# Mutating a minibinder against a secreted protein

The target is a secreted protein, or possibly one domain of it: MSGEFEALQRHEIGAPASSSNAGESCMKSASCLVGLSLLLAAATAHAQTSPVCPPLPPASGLQWNELAGADYLVCKAVTADGRQVVGVMLTTRDPAMTLARDRRAEKGQIQQEDFYWYKLDLGGRDMPGTESRRVTVVELGKKRYAQLWIDGASTEELASMQAMVQNMDLQPASLALQR

The starting minibinder is: NEKELRKKVEKFTKQAMEEDGLGFEDIIKLDVLTTAIVGKTIAAGKDGLDDKKLKAFVKEQYEEKKDYF

All structures and binding changes here are computed rather than measured, and reflect how each variant's interface fares in prediction.

## 1. F69D

The binder's last residue, F69, rests against the target's L67, Y72 and V74, and its backbone hydrogen bonds to K76. With F69D, predicted binding deteriorates sharply relative to the starting design, which remains the running best.

The mutant cannot be placed reliably on the target. A short, charged side chain is probably a poor match for this largely nonpolar patch.

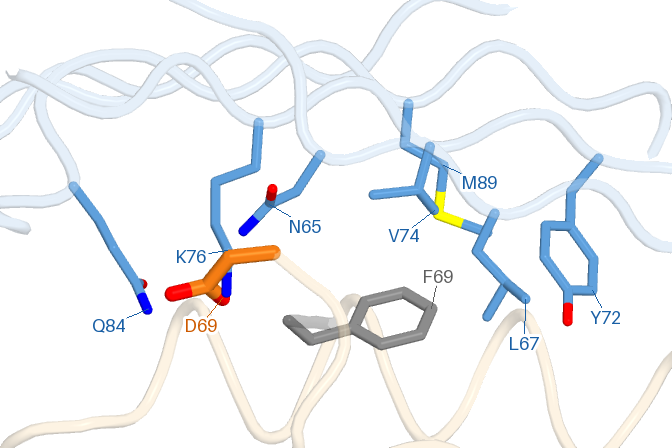
F69D is laid onto the earlier pose near L67, Y72, V74 and K76, with the old side chain gray, the new one orange and target residues blue. Here and below, any dashes link polar atoms that lie close in one sampled model; only those that persist from model to model count as bonds in the text.

## 2. R6Q + F24P + A36V

In the binder, helix 1's R6 hydrogen bonds to the backbone of target P95, loop residue F24 touches L122, R125 and M127, and helix 2's A36 meets Y72. With these mutations, the binder likely ranks below the running best.

No dependable pose emerges, so contacts cannot show which mutation is responsible.

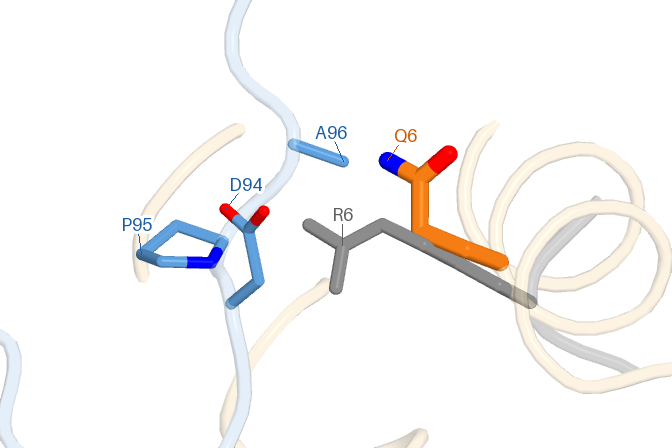
R6Q is shown beside target D94, P95 and A96.

## 3. A36R + K65R + D67A

Binder A36 and helix 3's K65 both lean on target Y72, while D67 grazes target K76. This mutant is predicted to bind far less tightly than the running best.

Its placement is uncertain. Arginine may crowd the spot where alanine fits, though the other mutations could also contribute.

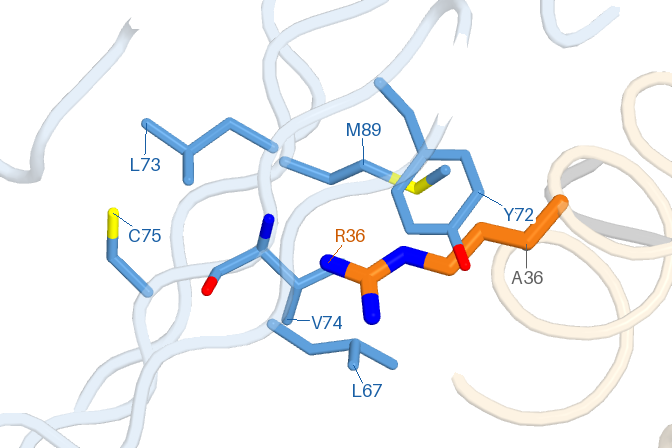
A36R is laid onto the earlier pose near target L67, Y72, V74 and M89.

## 4. R6K + A36S + D67N

These conservative swaps affect binder R6, A36 and D67, which sit by target P95, Y72 and K76, respectively. Together, they greatly weaken the modelled complex.

Again there is no trustworthy pose to explain why. Chemical similarity alone does not make a set of mutations safe.

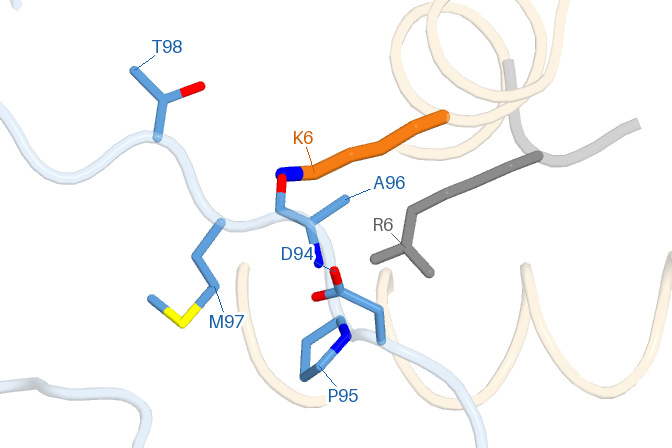
R6K appears alongside target P95, A96 and M97.

## 5. I28Y + G39Y + F69Q

On binder helix 2, I28 contacts target L120, V135 and W149, and G39 skims D71 and R93. Binder F69 covers the patch around target V74. Predicted binding improves, and this mutant becomes the running best.

The binder shifts. Its Y28 meets target K76, G87 and W149, and Q69 hydrogen bonds to K76. Y39 lies against target D71, T91 and R93, hydrogen bonding to T91 and the R93 backbone. The added polar contacts may help, but no single mutation can take credit.

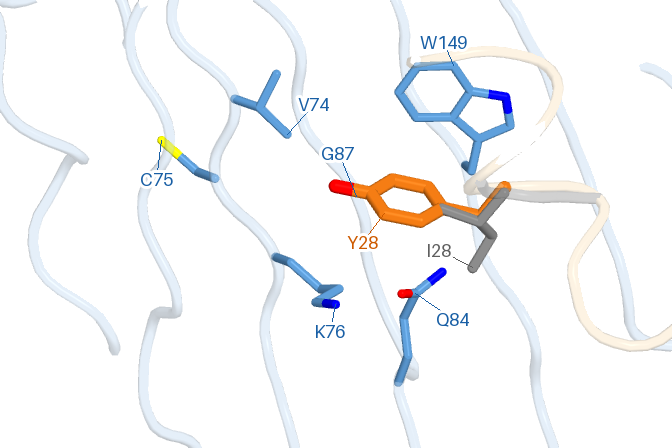
I28Y is shown near target K76, G87 and W149, with the old binder laid onto the new pose.

## 6. D31N + Y39G + K40D

Along binder helix 2, D31 hydrogen bonds to target W149, Y39 engages D71, T91 and R93, and K40 has no lasting partner. With these mutations, the binder likely ranks far above the running best, and all three carry forward.

The pose moves again. N31 hydrogen bonds to the target's P95 backbone and touches M97, while D40 hydrogen bonds to Y72 and the A70 backbone. The restored G39 makes little contact. Short polar side chains plausibly anchor the helix, and the tyrosine at 39 appears dispensable in this combination.

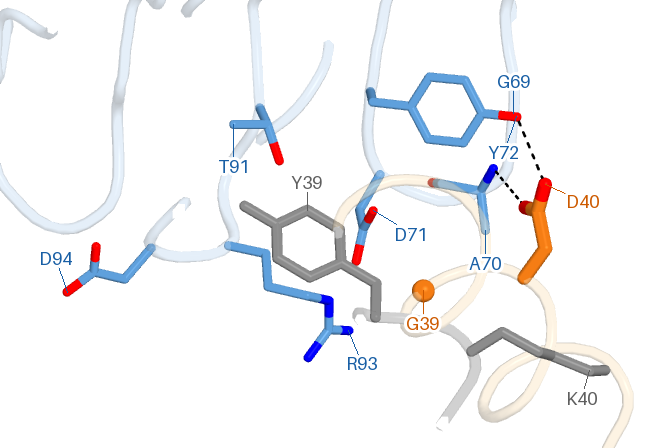
Y39G and K40D face target A70, D71, Y72, T91 and R93.

## 7. Q69V

Binder Q69 now hydrogen bonds through its backbone to target Q84. The Q69V mutant is predicted to bind more tightly and takes over as the running best.

V69 settles against target W149. Elsewhere, binder Y28 gains a hydrogen bond to D151, while Y68 loses its backbone bond to K76. A compact nonpolar residue probably suits the tryptophan's surface better than glutamine does.

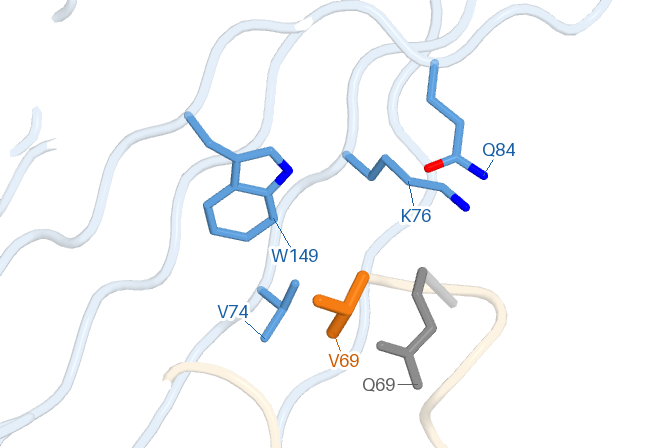
Q69V is shown with target V74, K76, Q84 and W149.

## 8. F24Q + V32Y + A36Y

Binder F24 touches target R125, helix 2's V32 nestles against M89 and W149, and A36 faces Y72. Owing to these mutations, the predicted complex weakens greatly.

Q24 meets target L122, Y32 reaches M97, Q147 and W149, and Y36 spans Y72, V74 and M89. However, binder V69 leaves W149 and Y28 loses its bond to D151. The new rings may take up room at their neighbours' expense.

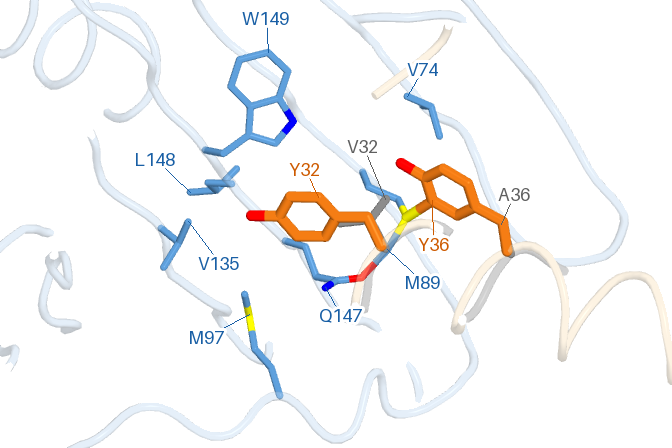
V32Y and A36Y sit among target V74, M89, M97, Q147 and W149.

## 9. Y28F + G39F + Y68E

Binder Y28 contacts target L120, V135 and W149 and hydrogen bonds to R133 and D151. G39 brushes the surface near D71, and helix 3's Y68 lies along target N65, E66 and L67. Relative to the running best, computed binding deteriorates sharply.

F28 keeps only W149 and E68 only L67. F39 spreads over target D71, Y72, T91 and R93, but binder N31 loses its bond to P95. The losses seem to outweigh the added packing.

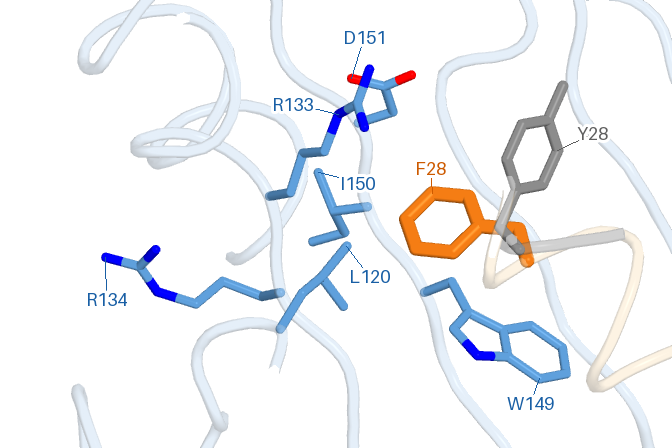
Y28F is shown near target R133, W149 and D151, with the old binder laid onto the new pose.

## 10. R6V + V38S + A43L

Binder R6 bonds to the target's P95 backbone, while on helix 2, V38 rests on R93 and A43 just reaches A70. With these mutations, the binder likely ranks far below the running best.

Neither V6 nor S38 holds a steady contact, and L43 only grazes target A70 and D71. Valine's side chain cannot hydrogen bond and serine offers little nonpolar surface, which may loosen the hold on the target's R93 loop.

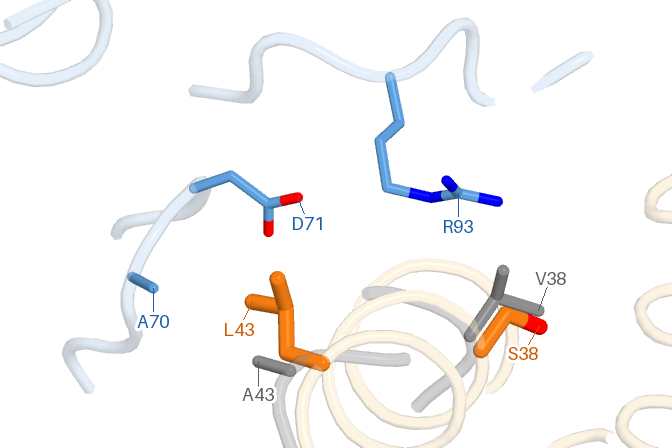
A43L and V38S appear beside target A70, D71 and R93.

## 11. E25A + D40N + I42Q

Binder loop residue E25 touches target M127, D40 bonds to A70 and Y72, and helix 2's I42 skims R93. This mutant is expected to bind far less tightly than the running best.

A25 makes little contact, but N40 keeps the aspartate's hydrogen bonds and Q42 adds one to R93. Farther off, binder Y28 loses its bond to target D151. The contacts do not readily explain so large a drop.

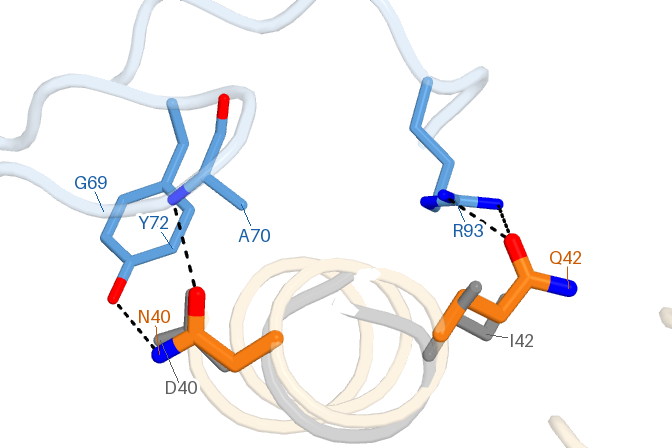
D40N and I42Q are shown with target A70, Y72 and R93.

## 12. E2Y + T35H + A36W

On binder helix 1, E2 forms a salt bridge with target R93. On helix 2, T35 contacts M89 and R93, and A36 meets Y72. With all three replaced, the modelled complex becomes much weaker.

Y2 hardly reaches the target. H35 adds contact with T91, and W36 touches L67 and hydrogen bonds to Y72, but binder N31 lets go of P95. Both the missing charge pair and the extra bulk are plausible causes.

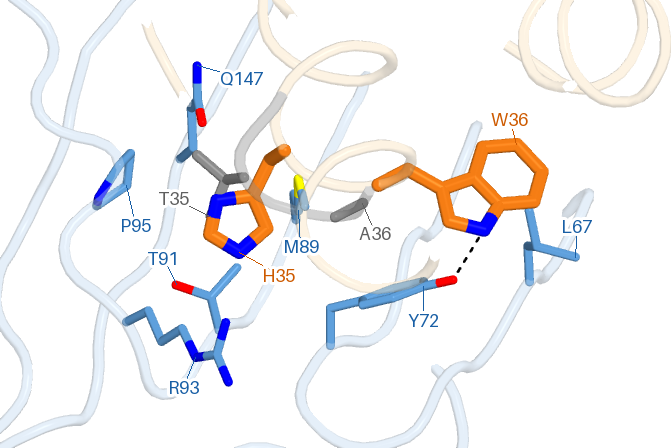
T35H and A36W face target L67, Y72, M89, T91 and R93.

## 13. Y28V

Binder Y28 lies against target L120, V135 and W149, with hydrogen bonds to R133 and D151. With Y28V, predicted binding improves, giving a new running best.

V28 retains V135 and W149, and its neighbour I27 now reaches target L120, D121 and L122. The smaller residue may let the helix sit closer to that loop. The tyrosine's hydrogen bonds appear dispensable, so their loss need not explain mutant 9.

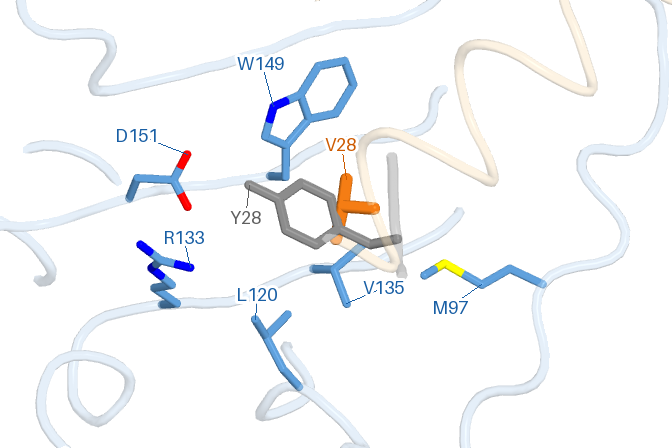
Y28V is surrounded by target L120, R133, V135, W149 and D151.

## 14. E25A

Binder E25 now leans on target L122. With E25A, the binder likely ranks alongside the running best, which keeps its glutamate.

A25 only brushes target L120, L122 and R133, while binder F24 regains R125. Position 25 seems to contribute little. That points toward D40N or I42Q in mutant 11, although the background there differs at position 28.

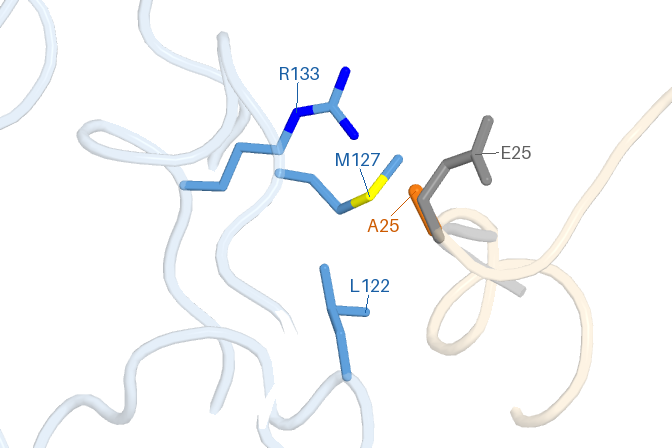
E25A appears near target L122, M127 and R133.

## 15. T35Q

Binder T35 sits against target M89 and R93. The T35Q mutant is predicted to bind less tightly than the running best.

Q35 keeps M89 and hydrogen bonds to the backbones of R93 and D94, but binder V38 loses R93 and I27 loses L120. The longer side chain probably disturbs packing more than its new bonds can repay.

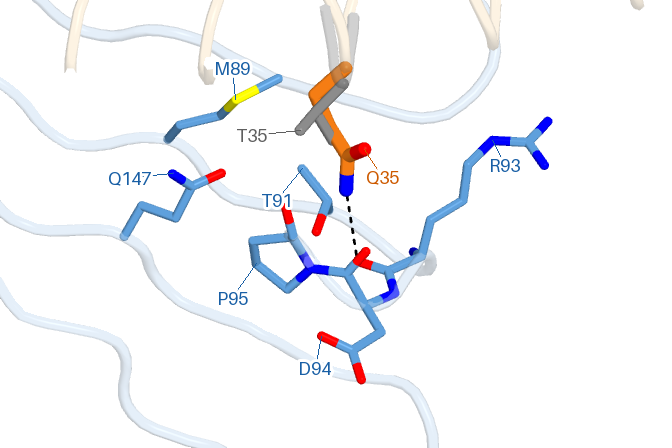
T35Q is shown with target M89, R93 and D94.

## 16. N31Y + A36F + Y68D

Binder N31 touches target M97 and hydrogen bonds to Q147 and the P95 backbone. A36 meets target Y72, and Y68 rests on L67. Owing to these mutations, the predicted complex weakens greatly.

In a shifted pose, Y31 contacts target M97, L120 and W149 without those hydrogen bonds, F36 meets Y72 and M89, and D68 scarcely reaches L67. Binder E2 also loses its salt bridge. The larger residues may push helix 2 out of position.

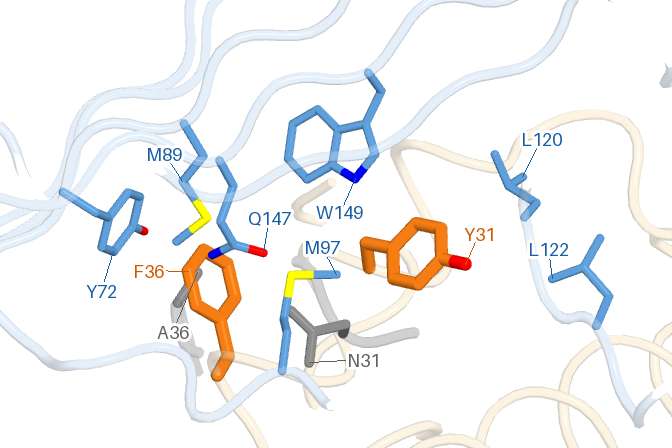
N31Y and A36F sit among target Y72, M89, M97, L120 and W149.

## What this target wants from a binder

The best design overall is mutant 13: NEKELRKKVEKFTKQAMEEDGLGFEDIVKLNVLTTAIVGDTIAAGKDGLDDKKLKAFVKEQYEEKKDYV

It differs from the start by I28V + D31N + K40D + F69V and is predicted to bind far better.

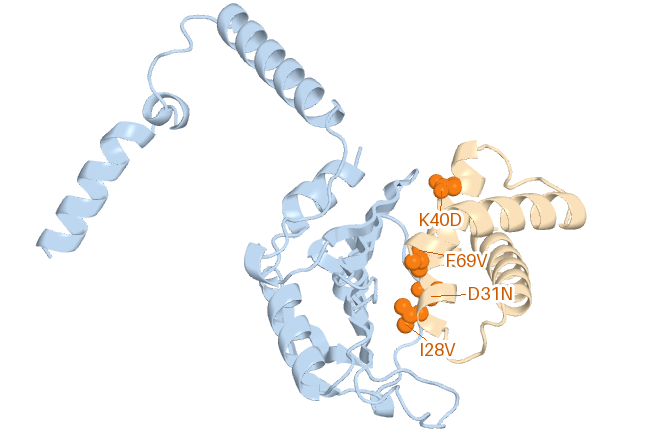
The whole final complex has the target in pale blue and the binder in pale orange, with side chains that differ from the start as orange spheres.

The predictions favor compact side chains along binder helix 2. Nonpolar I27, V28 and V32 cover the target's L120, L122, V135, W149 and M89, while T35, A36 and V38 fit against M89, Y72 and R93. Short polar residues suit positions 31 and 40, where asparagine and aspartate reach the target's backbone, though their benefits are never tested separately.

Around that helix, the favored designs keep E2 paired with target R93, R6 bonded to P95, and aromatic F24 and Y68 near L122 and L67. At binder position 69, valine outranks glutamine, although it has no steady contact in the final model. Position 25 tolerates alanine.

The predictions argue against aspartate at 69 and glutamine at 35, and more tentatively against large rings at 31, 32 and 36. Every mutant replacing A36 fares worse, though always with other mutations present. On this target, a close fit of the whole helix appears to matter more than extra contacts from any one side chain.